The target is a PPC domain-containing protein.

Target sequence: MRSTLINTGRTFMLALDHGEDFFTGLTAFCSEQGIRAGFIPSFVGGFSTARLVGSCTPLANPEAPLWEEITVETLEALGGGTLAWDTEEEHLAPHIHVAAGLKGDSAHGRVSHLLDATVQFICEIPIIEVLGSENRPGLTRRRAAELYDVPLLGFGTGL

Starting binder sequence: SDEKAFLEREARLSYLYRELSFVKSLYFSAQVNGDSPEVVDKYAAEIEELREQIRAVRAEEEREN

The predicted pose of the binder on its target:
Amino acid sequence: MRSTLINTGRTFMLALDHGEDFFTGLTAFCSEQGIRAGFIPSFVGGFSTARLVGSCTPLANPEAPLWEEITVETLEALGGGTLAWDTEEEHLAPHIHVAAGLKGDSAHGRVSHLLDATVQFICEIPIIEVLGSENRPGLTRRRAAELYDVPLLGFGTGL
Amino acid sequence: SDEKAFLEREARLSYLYRELSFVKSLYFSAQVNGDSPEVVDKYAAEIEELREQIRAVRAEEEREN
């Protein structure tokens, strides 16, 4: 287990409009506001399309991460995640999961990592900034070769 | 020109960084699963292409700064 005290900065409400690219809108907003670390406690919205990491069958190796994508259409979503600075590529690396209900199939949802999405009608996204220093964002993200090269959350203190 | 150019660059960077992250995961998976050298080399080439495109967009960003 690893933990750190975070200091929060500004709190924003971001509304993404119909037809916008979800991650483009999110990352452009963060760039414009100088947000290099933060979190989204929850958001609500709709998507005309979404790419998710998904599993259709049991994994042959249950310890390995799943790197299989699916595309779903016409969905409503509850989601959330973290905004952390990729220290290797030097960019904001959002980590967003959603629980999505499909049109006409409300009992059969999709819950996983969001890779890409196009907004349908609106997404309402509260964003809480996590403070750091000019050279050390409060939350970081770095791939861990020792753990299947999974991008892991790190702290501005290096812990 | 400036606001529109900023949004267009951010859109390109957002896409490129997400694809880079995903292809890096595919590259690692191909290596540990012992996929053919052709498959591994394909992902390695895709990573380099994505990094080159990111460098090009960042160069545009510096000129607009």

All structures here are predicted, and every binding outcome is computed from them rather than measured.

## Round 1: position 7

Computed against the running best, initially the starting design, L to M at position 7 is flat for binding. In the binder's first helix, L7 only grazes target A28, whereas the longer, flexible methionine settles against it. The closer fit brings no evident gain, and leucine stays.

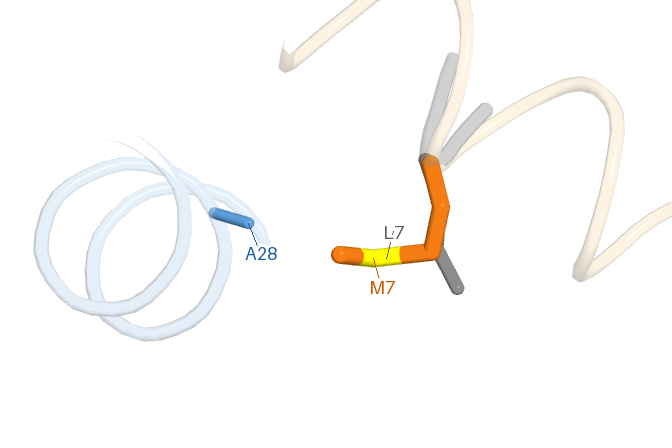
L to M at position 7 beside target A28, with the old side chain gray, the new one orange and target residues blue. Only one of the repeated predictions is pictured each time, with dashes for its possible hydrogen bonds; the description keeps to bonds found in a majority of the models.

## Round 2: position 18

With R to L at position 18, the predicted hold on the target is far looser than the running best's. Binder R18, in the first helix, forms salt bridges with target D21 and D116, rests against F23 and hydrogen-bonds to the L115 backbone. Leucine can make none of those polar interactions, which probably explains why the variant has no reliable modelled pose. Arginine is retained.

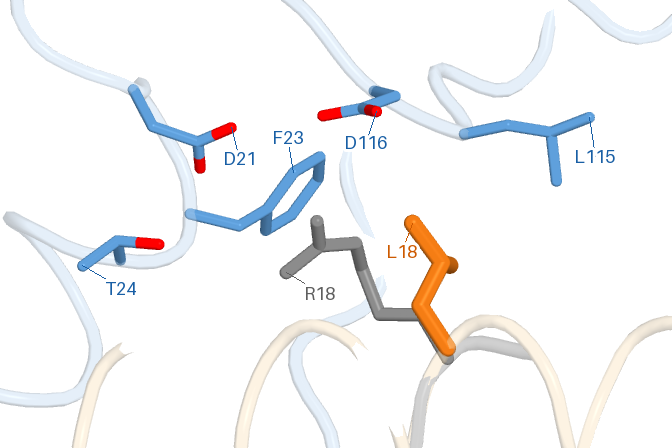
R to L at position 18, laid onto the earlier design's pose, with target D21, F23, T24, L115 and D116.

## Round 3: position 28

F to Y at position 28: predicted binding holds steady versus the running best. Binder F28, late in the first helix, lies against target Y148 and D149. Tyrosine keeps these contacts and also reaches L66, but the shared aromatic ring appears to be sufficient. The mutation is not kept.

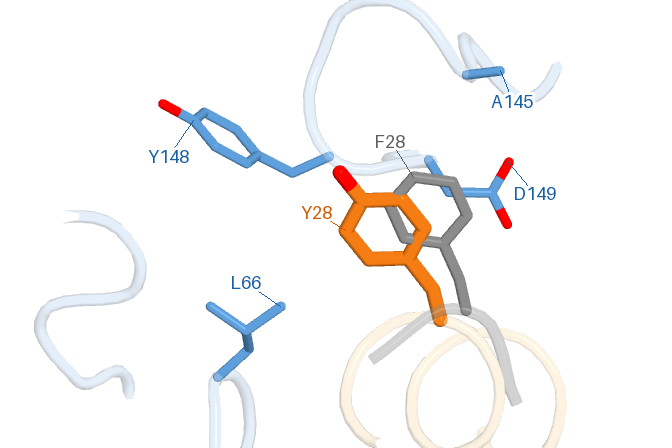
F to Y at position 28, with target L66, A145, Y148 and D149.

## Round 4: position 17

Y to W at position 17 is computed to leave binding level with the running best. Either ring, projecting from the binder's first helix, meets target E89 and H91, so the larger indole finds no new partner. Elsewhere, binder F22 gains contact with target V53 while binder E10 leaves target A28. Tyrosine stays.

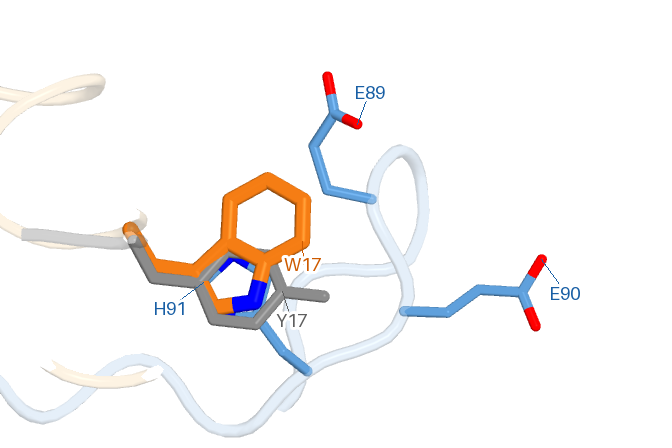
Y to W at position 17, with target E89, E90 and H91.

## Round 5: position 58

Judged against the running best, the variant with R to H at position 58 has a predicted hold that is neither firmer nor looser. R58, in the binder's second helix, hydrogen-bonds to the backbone of target E90, while the shorter histidine makes no lasting contact. That bond therefore seems dispensable, though the mutation offers no advantage and is dropped.

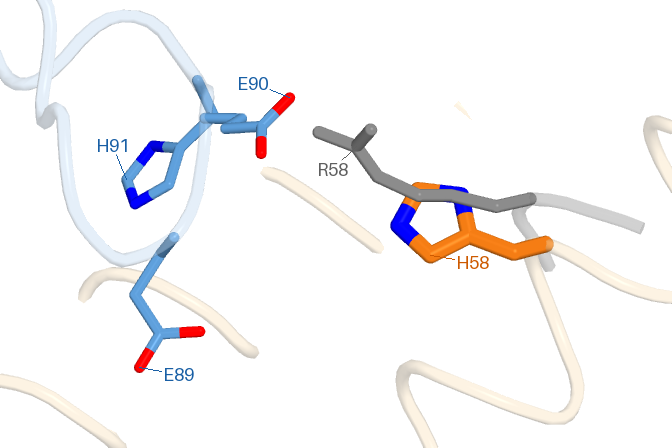
R to H at position 58, with target E89, E90 and H91.

## Round 6: position 25

S to D at position 25: predicted binding improves over the running best. Binder S25, in the first helix, touches target W67 and hydrogen-bonds to R143. Aspartate gives up the W67 contact but forms a salt bridge with R143, and this charge pairing is the likely source of the gain.

Other contacts shift too. Binder F6 and E10 engage target S31, while binder Y17 loses target E89 and binder R18 loses its bond to the target L115 backbone. D25 is carried forward.

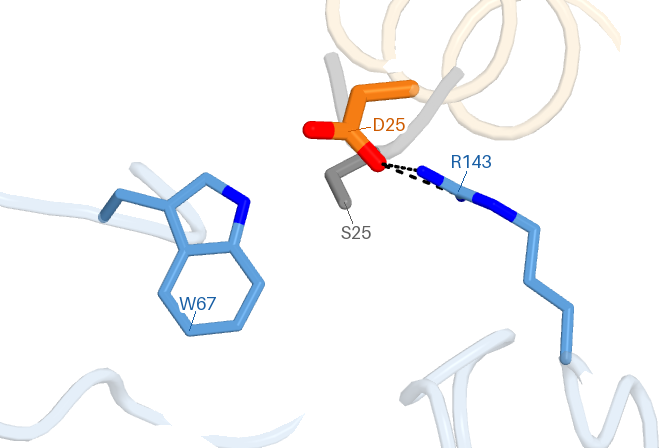
S to D at position 25, with target W67 and R143.

## Round 7: position 28

Computed against the running best, which now carries D25, F to Y at position 28 is flat for binding. Tyrosine again adds target L66 to the Y148 and D149 contacts that phenylalanine makes. The extra contact seems to count for little in this background too, and F28 remains.

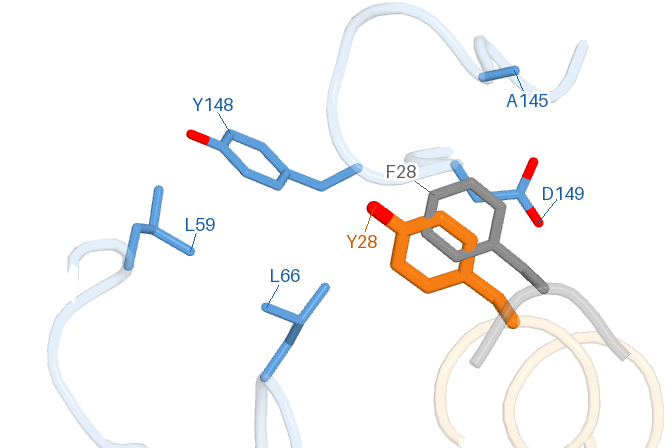
F to Y at position 28, with target L59, L66, A145, Y148 and D149.

## Round 8: position 32

With V to L at position 32, the modelled hold on the target is looser than the running best's. Binder V32, near the end of the first helix, has no stable target contact. Leucine reaches target Y148, but binder F28 loses that residue and meets target R143 instead. The larger side chain may displace a more useful aromatic contact, and valine is kept.

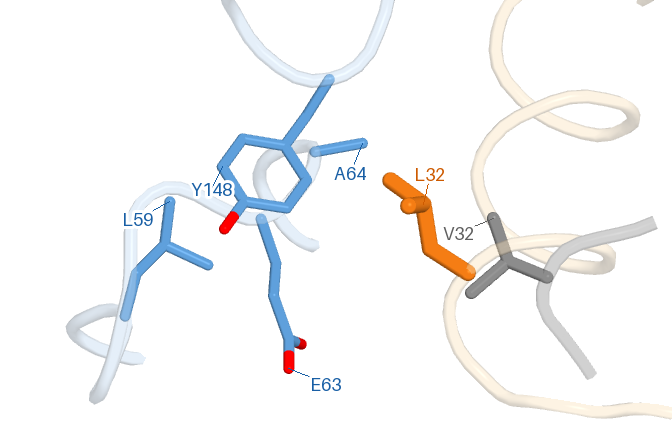
V to L at position 32, with target L59, E63, A64 and Y148.

## Round 9: position 20

L to A at position 20: predicted binding deteriorates sharply versus the running best. Binder L20, midway along the first helix, lies against target E89, which alanine is too short to reach. Binder S14 and R18 also lose their hydrogen bonds to target T24, although some contacts of the starting design return. Leucine's bulk probably helps seat the whole helix, and it stays.

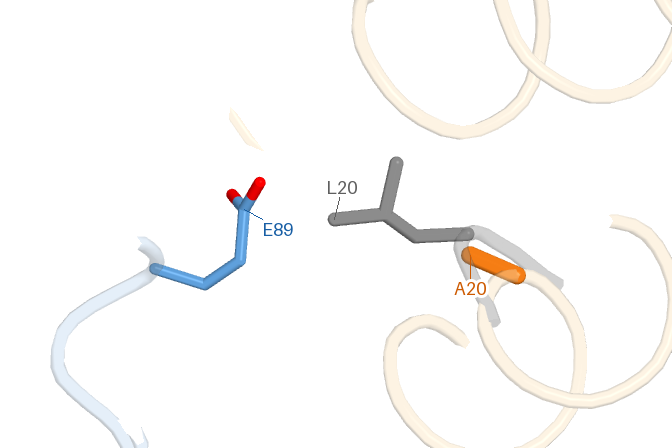
L to A at position 20, with target E89.

## Round 10: position 17

Computed against the running best, Y to F at position 17 is positive for binding. In this background binder Y17 contacts only target H91, whereas phenylalanine lies against both H91 and E89. Removing the hydroxyl may let the ring sit closer without burying a polar group. Tryptophan touched the same residues without benefit in the starting background, so contacts alone do not explain the gain. F17 is carried forward.

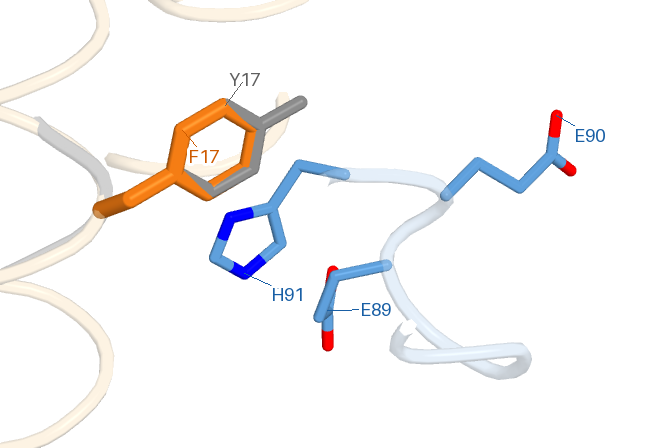
Y to F at position 17, with target E89, E90 and H91.

## Round 11: position 28

Judged against the running best, now carrying F17 and D25, F to Y at position 28 makes the predicted hold neither firmer nor looser. Both rings rest against target Y148 and D149, and this time tyrosine gains no further partner. The hydroxyl appears tolerated but unnecessary, and the mutation is not adopted.

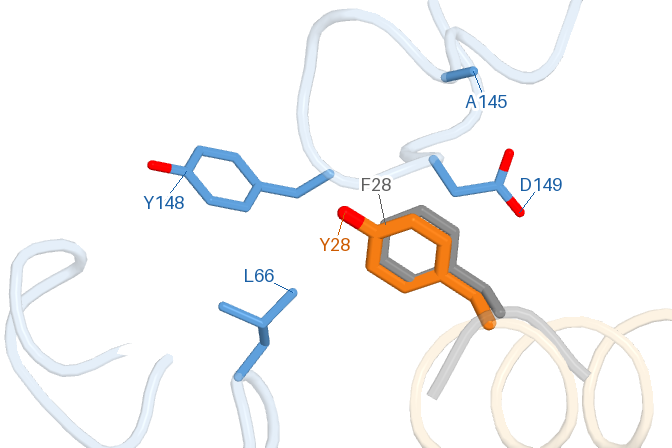
F to Y at position 28, with target L66, A145, Y148 and D149.

## Round 12: position 18

R to Y at position 18: predicted binding deteriorates severely versus the running best. Here binder R18 pairs with target D21 and D116, leans on F23 and hydrogen-bonds to T24. The tyrosine variant, like the leucine one, cannot be placed reliably on the target. Neither an aliphatic nor an aromatic replacement serves, which suggests that this acidic site needs arginine's charge and reach. R18 stays.

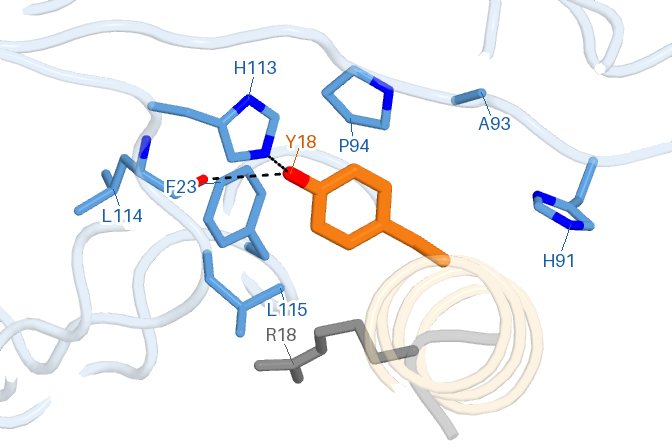
R to Y at position 18, with target F23, H91, A93, P94, H113, L114 and L115.

## Round 13: positions 7, 22 and 28

L to M at position 7, F to H at position 22 and F to Y at position 28 are together computed to be positive for binding against the running best. All lie in the binder's first helix. M7 fits against target A28, which leucine only brushes, and Y28 preserves the contacts with target Y148 and D149. Binder F22 has no persistent target contact by this stage, while the smaller, more polar histidine lightly touches target E69.

M7 and Y28 were each neutral alone in earlier backgrounds, but H22 has not been tested alone, so the gain cannot be assigned to any one mutation. All three are carried forward.

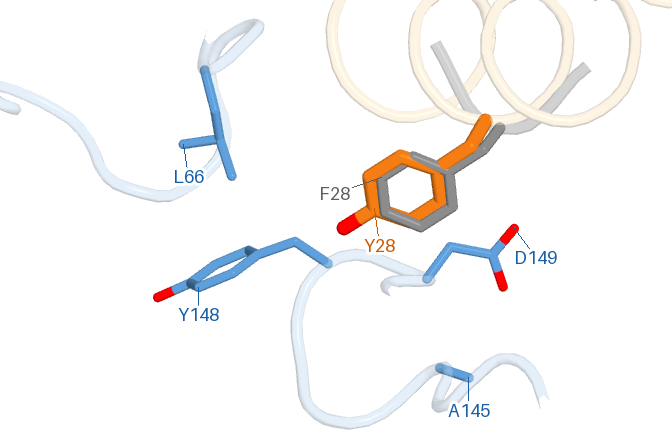
F to Y at position 28, with target L66, A145, Y148 and D149.

## Round 14: position 31

With Q to R at position 31, the predicted hold is neither firmer nor looser than the running best's. Neither side chain, near the end of the binder's first helix, maintains contact with the target. The added positive charge apparently has no partner, and glutamine remains.

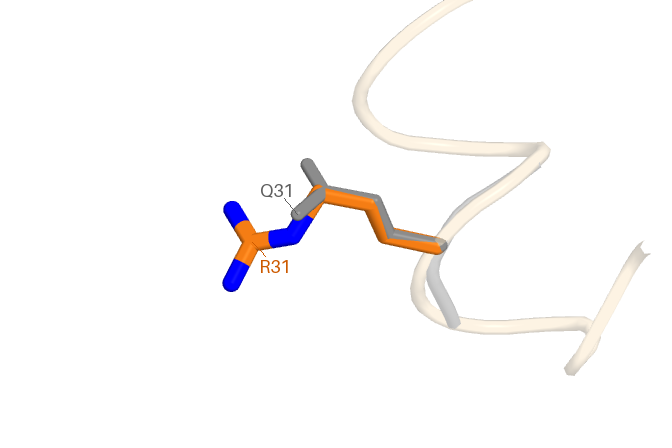
Q to R at position 31, with no target residue close enough to be drawn.

## Round 15: position 57

V to I at position 57: modelled binding holds steady versus the running best. This position in the binder's second helix stays clear of the target with either residue, so an extra methylene group has little evident means of affecting the interface. Valine is retained.

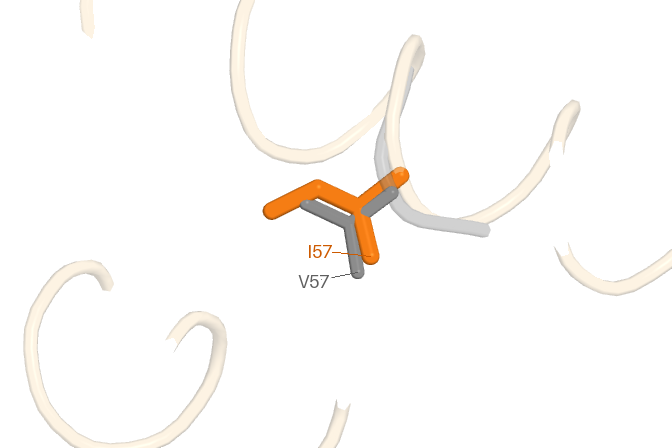
V to I at position 57, with no target residue close enough to be drawn.

## Round 16: positions 3, 6 and 10

Computed against the running best, E to V at position 3, F to I at position 6 and E to S at position 10 are jointly negative for binding. Early in the binder's first helix, position 3 has no regular target contact either way. I6 loses the contact that F6 makes with target E32, and S10 only skims target T24 and A28, where E10 rested against A28. Binder M7 also loses A28.

Weaker packing against this target helix is a plausible cause, though no single mutation is isolated. None is kept.

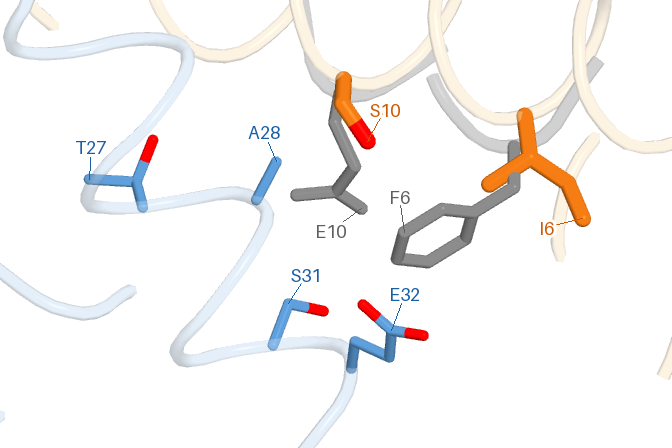
E to S at position 10 and F to I at position 6, with target T27, A28, S31 and E32.

## Round 17: positions 11, 29 and 32

With A to G at position 11, S to G at position 29 and V to A at position 32, the predicted hold is looser than the running best's. Binder position 11 grazes target T24 before and after, position 29 stays out of contact, and the new A32 just reaches target N61 and A64. Binder Y28 exchanges target Y148 for R143.

The glycines may destabilize the first helix, and the loss of Y148 echoes round 8, but these effects cannot be separated. The mutations are dropped.

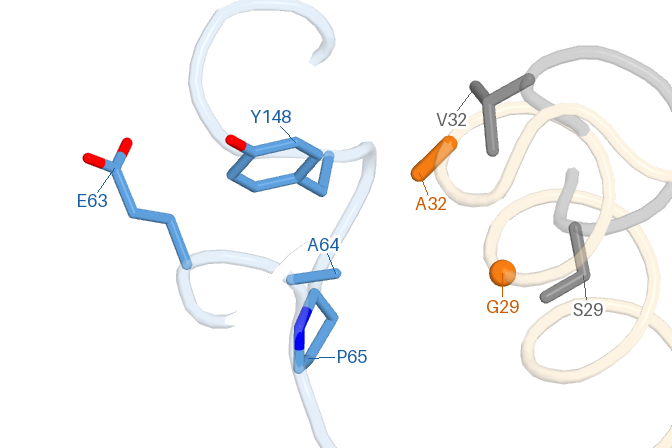
V to A at position 32 and S to G at position 29, with target E63, A64, P65 and Y148.

## Final design

The overall best is the round 13 design, which combines M7, F17, H22, D25 and Y28. It is predicted to bind far better than the starting design, with a confidently modelled interface.

Final binder sequence: SDEKAFMEREARLSYLFRELSHVKDLYYSAQVNGDSPEVVDKYAAEIEELREQIRAVRAEEEREN

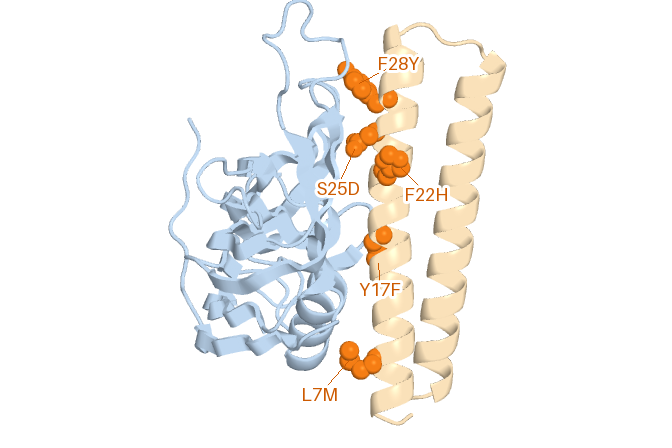
The final complex, with the target pale blue, the binder pale orange and side chains that differ from the start as orange spheres.

## What the target wants

The predictions favor a binder whose first helix carries most of the interface and matches the target's charges. Arginine at binder position 18 pairs with target D21 and D116, and aspartate at 25 pairs with target R143. Binder K24 and R51 form salt bridges with target E88 and E89, while binder S14 and S21 hydrogen-bond to target T24 and R143, respectively, although these positions were not varied.

Packing is best served in the models by leucine at binder position 20 against target E89, phenylalanine at 17 against E89 and H91, and either phenylalanine or tyrosine at 28 against Y148 and D149. Binder F6, M7 and E10 cover the target helix bearing A28 and E32. Binder positions 31, 57 and 58 tolerate the substitutions tried.

The predictions argue most strongly against replacing binder R18 with an uncharged residue or shrinking L20 to alanine. They also disfavor leucine at position 32, trimming positions 6 and 10 in the combination tried, and the variant that places glycines in the first helix. A new contact is not enough to expect tighter binding, especially when it comes at the expense of an existing one.